Minibinder substitutions against a Polyangiaceae 4VR protein

The surface covered by this 63-residue minibinder includes several helical segments, a strand bearing a tryptophan, and a proline-rich loop. It belongs to the 4-vinyl reductase 4VR domain-containing protein of a Polyangiaceae bacterium. All structures and outcomes here are computed predictions, and none has been confirmed by experiment.

Target sequence: MNSSAYANFDVWGVSLLGQVHAFKQYPTVLDKLLKRTGITDNFDPAFLATHWIPMQRWWQLQHELVAEVGASTSYSAGRKIAEAAPLPPEIDNIRAVLSAVDASYHMHHRKDGNVMFDPSTGTMLEGIGHYRCELHEAQTSATMTLDNPYSCDLDRGILTGFGARFEPAVSVTHMEGGCRKKGDNACQYLVQW

Starting binder: SEKRLKRVIKGGKRLKEQYYKYFEDELEAGDKRAKKAYEDVIKKTMRNMLGFTEEEVEFAMSL

The predicted pose of the binder on its target:
Amino acid sequence: MNSSAYANFDVWGVSLLGQVHAFKQYPTVLDKLLKRTGITDNFDPAFLATHWIPMQRWWQLQHELVAEVGASTSYSAGRKIAEAAPLPPEIDNIRAVLSAVDASYHMHHRKDGNVMFDPSTGTMLEGIGHYRCELHEAQTSATMTLDNPYSCDLDRGILTGFGARFEPAVSVTHMEGGCRKKGDNACQYLVQW
Amino acid sequence: SEKRLKRVIKGGKRLKEQYYKYFEDELEAGDKRAKKAYEDVIKKTMRNMLGFTEEEVEFAMSL
């Protein structure tokens, strides 16, 4: 991955709180990885809650965690991000939350020091791709099309976690016909409930 | 409205409980830097991501 393509982007440090907290029982490994990636010297929730993390360092941490503890950590990280994500009071069902993921995604990112979605103006900055939602009105399902730079497993976790907040039996399946890991433009997920 | 008030209470409590979990050891130890960060991030999230008014933030923090 050419990391210079995203050198001007940051992710909000709260996105790491759930994942980093889940590894507190392995403090030697966690502190080493946090220090090596340059995020912090040790587990520090006060720092994470108040700082923006360079997007490249966030990615490096995920890559190193996968190498250390296995590929399932990406799905689990996605679940924890979605479970912790703040939702406005009017988002109260699965159709609403799936339609709102893209805005939430942009609100947690910063481009050149500017938050990438401002709900007061509706302004959205570009450069990190999107979570595009197509609701199937006659069915309890939706197609999510993702051209963002994050992993397929992380995104499956994010969609599942958001859906499960309102529909515990939600199913999220990576559809055939295209995959970002294979060099395609986007991934598609079928969300069913 | 009554419906919004109930949602402000529920959303505020959920947010406070989530962040308490992440800060629990530090808060129980009386760490003042952690207490300030905990309170500040909750208020900021209530305003900027949940769309609470300043009055709603004050109310939710008091619960």

Each variant makes substitutions in the incumbent, the best binder so far, and is compared with it.

1. What follows from R7Y+K21N+E26R in the binder's first helix, where Arg7 rests on target Pro89, Lys21 grazes target His21 and Glu26 lies against target Pro45? Predicted affinity falls sharply. Tyr7 covers target Pro88 and Pro89, Asn21 stays marginal, and Arg26 bonds to the target's Phe43 backbone and pairs with its Asp44. These plausible contacts do not explain the loss.

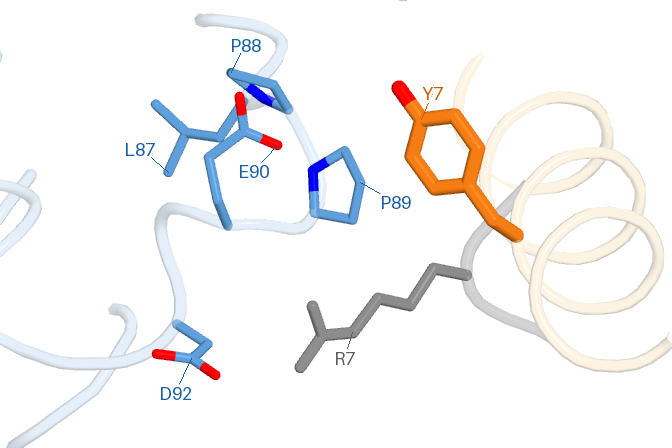
R7Y near target Leu87 to Glu90 and Asp92, with the old side chain gray, the new one orange and target residues blue. Throughout, dashed lines are the polar contacts of just the one model drawn; the description keeps to bonds found in a majority of the models.

2. Binder Tyr22 sits against target Leu17, Gly18 and His21. How does R7H+Y22H fare, replacing both it and the arginine on target Pro89? The variant is far less likely to bind, by the model. It cannot be placed reliably on the target, so neither histidine's contacts can be read.

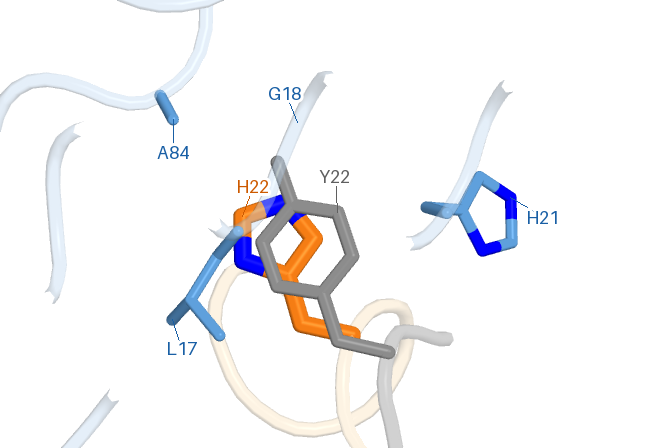
Y22H beside target Leu17, Gly18, His21 and Ala84.

3. In the binder's second helix, Leu50 touches target Pro88. What does L50W do? Predicted binding is improved, and this variant becomes the incumbent. Trp50 spans target Pro86, Leu87, Pro88 and Pro89, while binder Gln18 gains a hydrogen bond to target Arg165. Proline rings stack well on aromatic faces, which probably favors the broad indole.

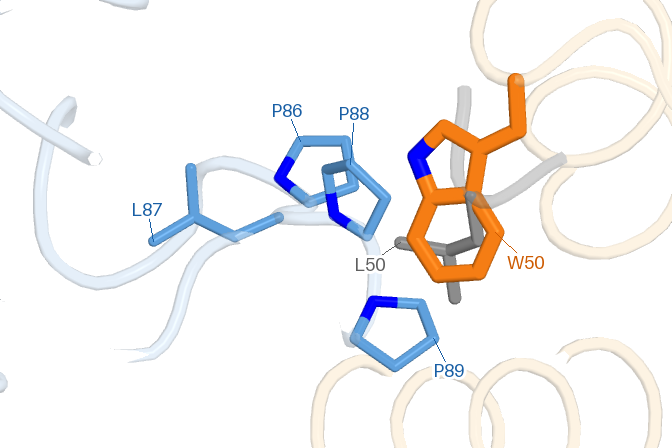
L50W at the target loop from Pro86 to Pro89.

4. Binder Arg33, in the second helix, forms a salt bridge with target Asp44. Does R33H make a difference? Predicted binding is essentially unchanged, and Arg33 stays. His33 trades the bridge for contact with target Ala46, and binder Trp50 gains a hydrogen bond to the target's Pro86 backbone. The bridge seems replaceable.

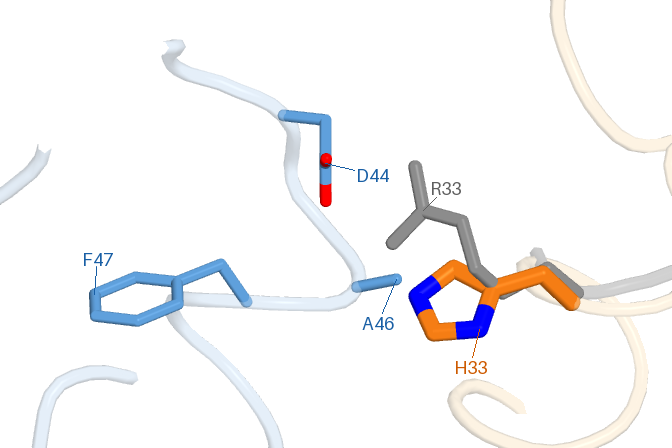
R33H near target Asp44, Ala46 and Phe47.

5. What about T45I+N48D in the second helix, where Thr45 meets target Pro86 and Asn48 skims target Met107 and Pro119? Predicted affinity rises, and both substitutions are kept. Ile45 reaches target Trp12 as well as Pro86, whereas Asp48 only brushes Pro119. A nonpolar side chain between two rings is a likely benefit, but it is not tested alone, and hydrogen bonds also shift elsewhere.

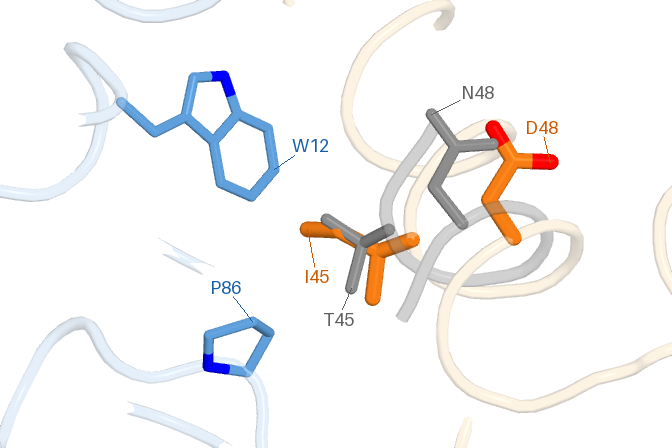
T45I+N48D with target Trp12 and Pro86.

6. Binder Asp48 borders target Pro119, Met49 contacts target Trp12, Pro86 and Met107, and Trp50 lines the proline loop. How does D48N+M49Y+W50Y compare? It is about level by the score, so the incumbent stands. Asn48 remains peripheral, Tyr49 leaves target Trp12 but adds Pro88, Phe117 and Pro119, and Tyr50 covers target Leu87 to Pro89. Another aromatic ring can apparently serve this loop.

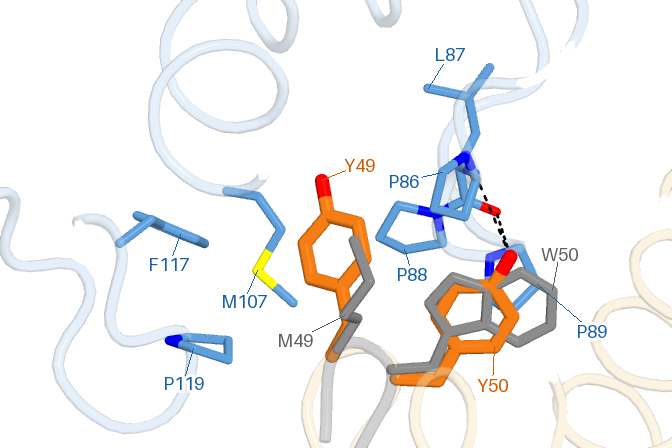
M49Y+W50Y among target Pro86 to Pro89, Met107, Phe117 and Pro119.

7. E26S+D48L removes two binder carboxylates, one against target Pro45 and one just reaching target Pro119. What happens? Predicted affinity holds roughly steady, and neither substitution is adopted. Ser26 and Leu48 make only glancing contact with those prolines, suggesting that neither charge is essential.

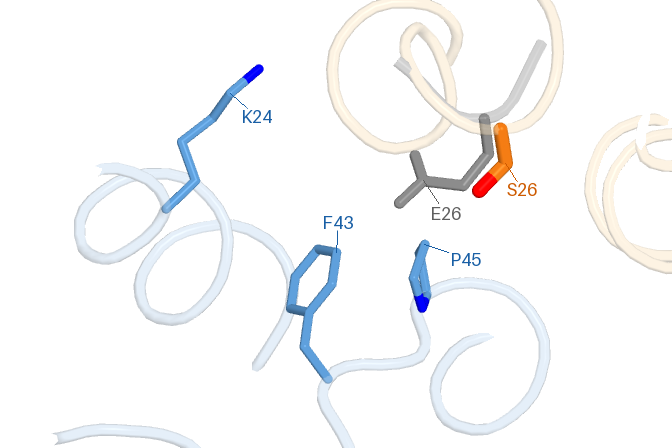
E26S near target Lys24, Phe43 and Pro45.

8. In the binder's first helix, Gly11 hardly meets target Pro89, and Glu26 leans on target Pro45. What is the effect of G11I+E26K? Predicted binding is reduced. Ile11 now contacts Pro89 and Lys26 keeps Pro45, but binder Leu15 loses its packing, and Trp50 its hydrogen bond, with target Pro86. Bulk at position 11 or positive charge near target Lys24 could be responsible.

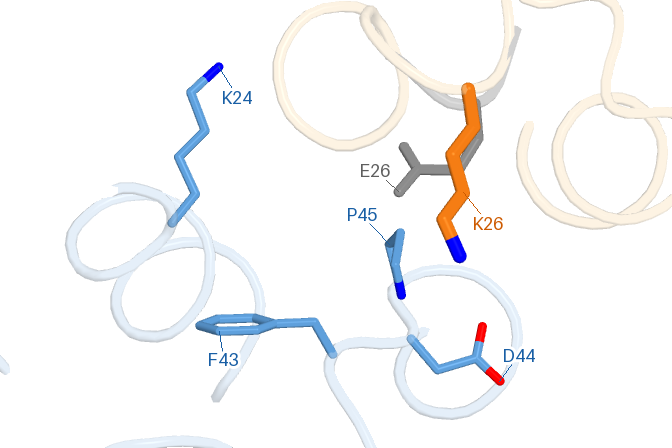
E26K with target Lys24, Phe43, Asp44 and Pro45.

9. Binder Val41, in the second helix, nestles against target Trp12 and Ala49. How does V41R do? It is far inferior by the score. Arg41 retains both neighbors and bonds to the Ala49 backbone, but binder Lys44 and Met49 lose contact with target Trp12. Burying a charge among nonpolar groups probably costs more than the hydrogen bond returns.

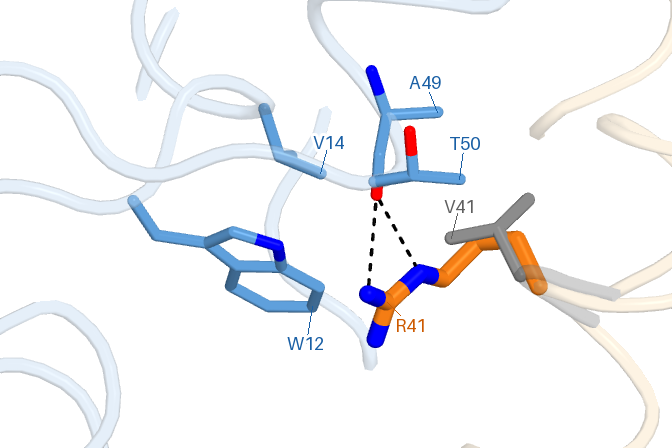
V41R beside target Trp12, Val14, Ala49 and Thr50.

10. What does Y22K do alone, given that the tyrosine touches target Leu17, Gly18, His21 and Ala84? Predicted affinity falls steeply. Lys22 makes only faint contacts, and binder Gln18 loses its hydrogen bonds to the target backbone at Glu83 and Ala84. The ring probably fills the space over target Gly18 in a way that a flexible, charged chain cannot.

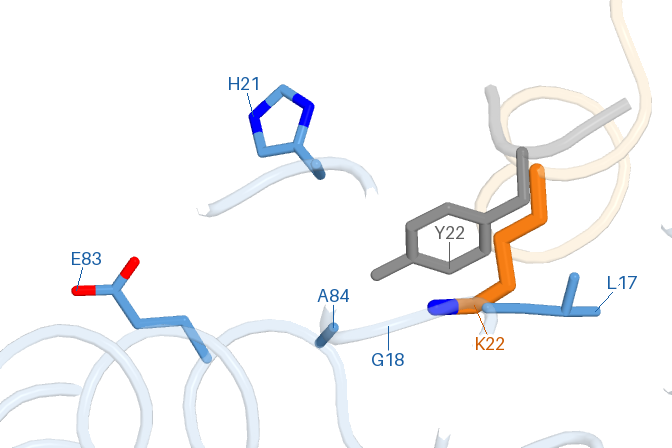
Y22K among target Leu17, Gly18, His21, Glu83 and Ala84.

11. Binder Leu15, in the first helix, lies on target Pro86. What comes of L15E? By the model, the variant is less likely to bind. Glu15 still touches Pro86, but binder Trp50 loses both its packing and its hydrogen bond there. A carboxylate, which prefers water, may unsettle this nonpolar contact.

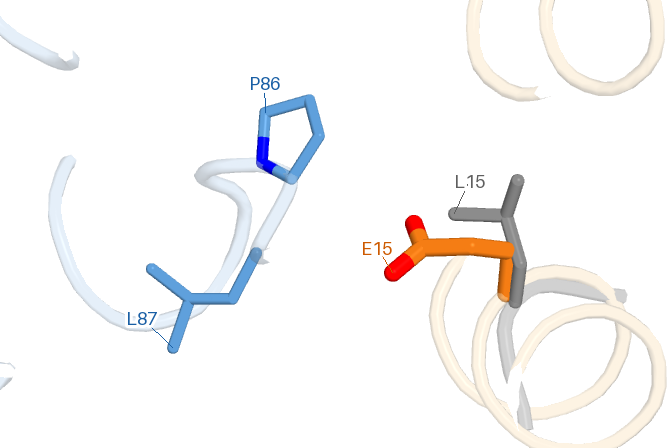
L15E next to target Pro86 and Leu87.

12. Binder Gly11 and Arg14 graze target Pro89, the arginine also skims target Ile91, and Val41 meets target Trp12 and Ala49. How does G11A+R14Q+V41L fare? It is superior by the score and becomes the incumbent. Ala11 settles on Pro89, Gln14 bonds to the target's Leu87 backbone, and Leu41 adds target Val14. Closer fit may help, as may removing an arginine that began near target Arg165, but the contributions cannot be separated.

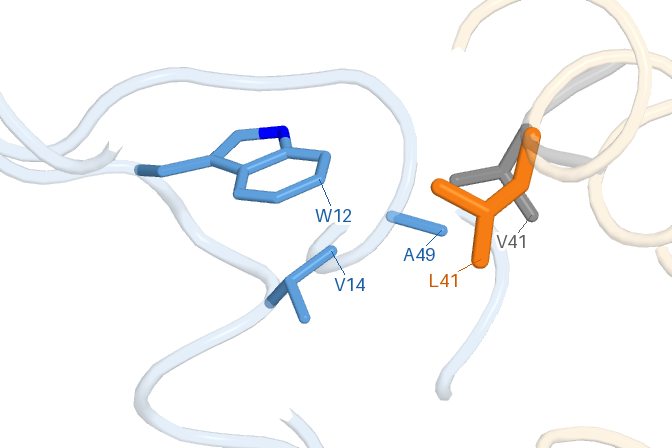
V41L with target Trp12, Val14 and Ala49.

13. What results from E26M+I45M+D48V, with Glu26 on target Pro45, Ile45 between target Trp12 and Pro86, and Asp48 at the edge of target Pro119? Predicted affinity falls. The new side chains keep those neighbors and Met26 adds target Asp44, yet binder Gln14 and Tyr19 lose hydrogen bonds to the target backbone. The longer methionines may shift how the binder sits.

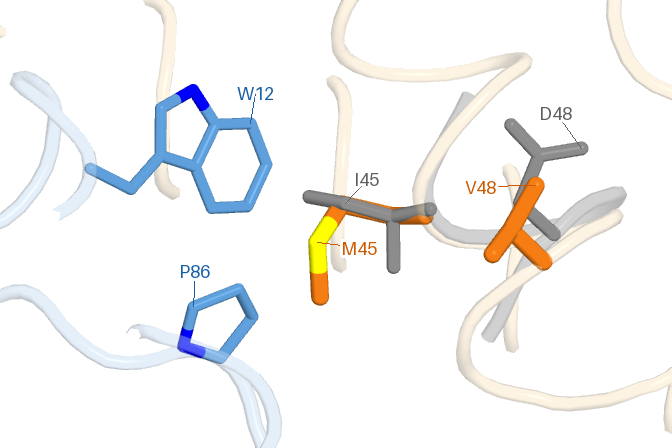
I45M+D48V with target Trp12 and Pro86.

14. Binder Gln18 bonds to the target backbone from Glu83 to Ala85, Tyr22 covers the patch around target Gly18, and Ile45 joins target Trp12 and Pro86. What does Q18F+Y22I+I45Q bring? Predicted binding is greatly reduced. Phe18 touches target Ala84 and Pro86 but cannot make those bonds, Ile22 reaches only target Leu17 and Pro45, and Gln45 scarcely meets Pro86. Any of these losses could matter.

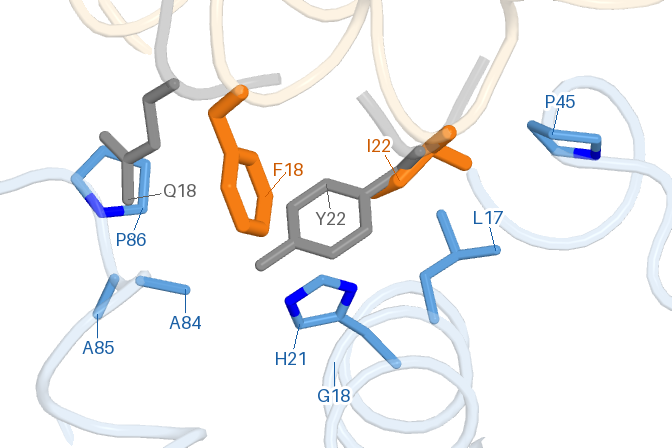
Q18F+Y22I among target Leu17, Gly18, His21, Pro45 and Ala84 to Pro86.

15. Binder Ala11 touches target Pro89, Leu15 now just brushes target Pro86, and Ala37 in the second helix faces target Ala46. How does A11K+L15I+A37H compare? The model finds it much less likely to bind. Lys11 and Ile15 keep similar contacts and His37 adds target Thr50, while binder Gln14 loses its bond to target Leu87. Larger residues at the alanine sites may push the surfaces out of register.

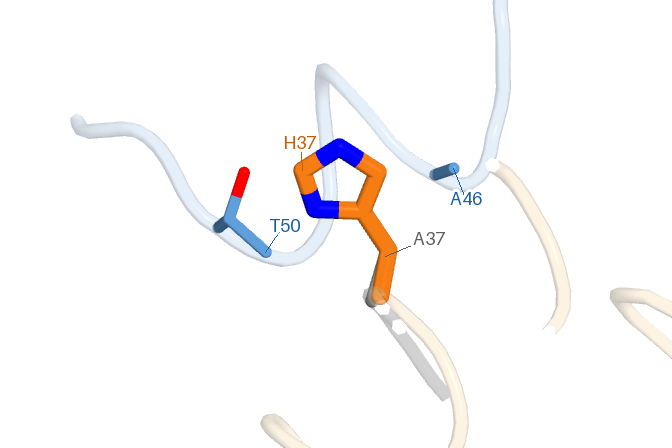
A37H beside target Ala46 and Thr50.

16. Binder Tyr19, in the first helix, contacts target Leu17 and Ala84 and bonds to the latter's backbone, while Arg33 pairs with target Asp44. What follows from Y19L+R33G? The variant is inferior by the score. Leu19 only grazes target Leu17 and Pro86, and Gly33 has no lasting contact. Since R33H tolerates losing the salt bridge, the missing tyrosine or glycine's weakening of the helix is a likelier cause.

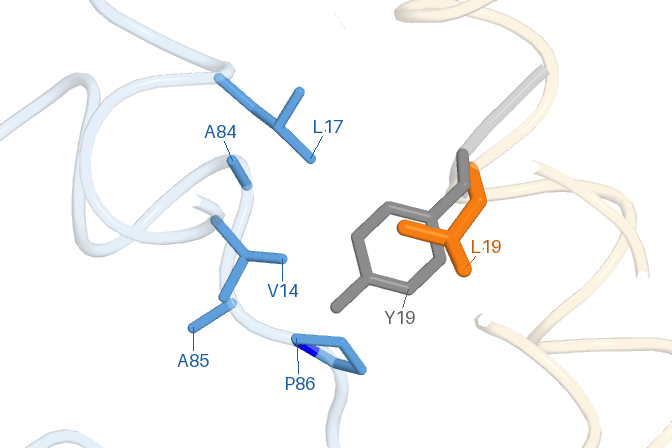
Y19L near target Val14, Leu17 and Ala84 to Pro86.

The best design overall is variant 12, which carries G11A+R14Q+V41L+T45I+N48D+L50W. Its predicted binding is greatly improved over the start, and its interface is modelled with confidence.

Final binder: SEKRLKRVIKAGKQLKEQYYKYFEDELEAGDKRAKKAYEDLIKKIMRDMWGFTEEEVEFAMSL

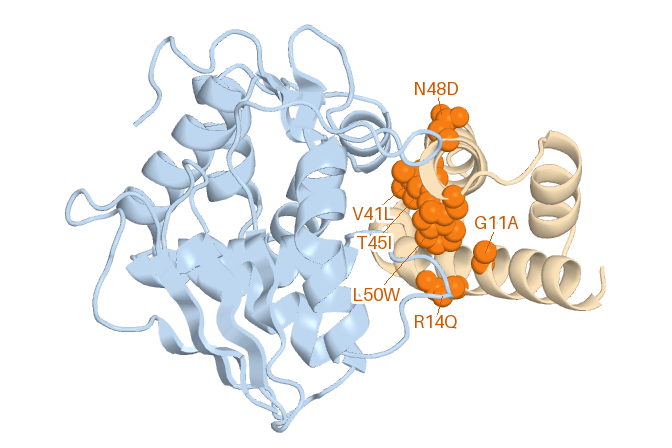
The final complex, with the target pale blue, the binder pale orange and side chains that differ from the start as orange spheres.

The predictions favor a binder that covers the target's proline loop and Trp12 patch with nonpolar side chains. That means an aromatic ring at binder position 50, where tryptophan is the only gain shown by a lone substitution, supported by Leu41, Ile45 and Met49. They also favor keeping binder Tyr22 over target Leu17, Gly18 and His21. With less certainty, because these positions change only in combination, they favor Gln14, Gln18 and Tyr19 for hydrogen bonds to the target backbone between Glu83 and Leu87, and small residues at binder positions 11 and 37.

Binder position 48 appears tolerant, as does the loss of the salt bridge at 33. The model disfavors the charged side chains tried at binder positions 15, 22 and 41, and an added contact does not by itself mean higher predicted affinity.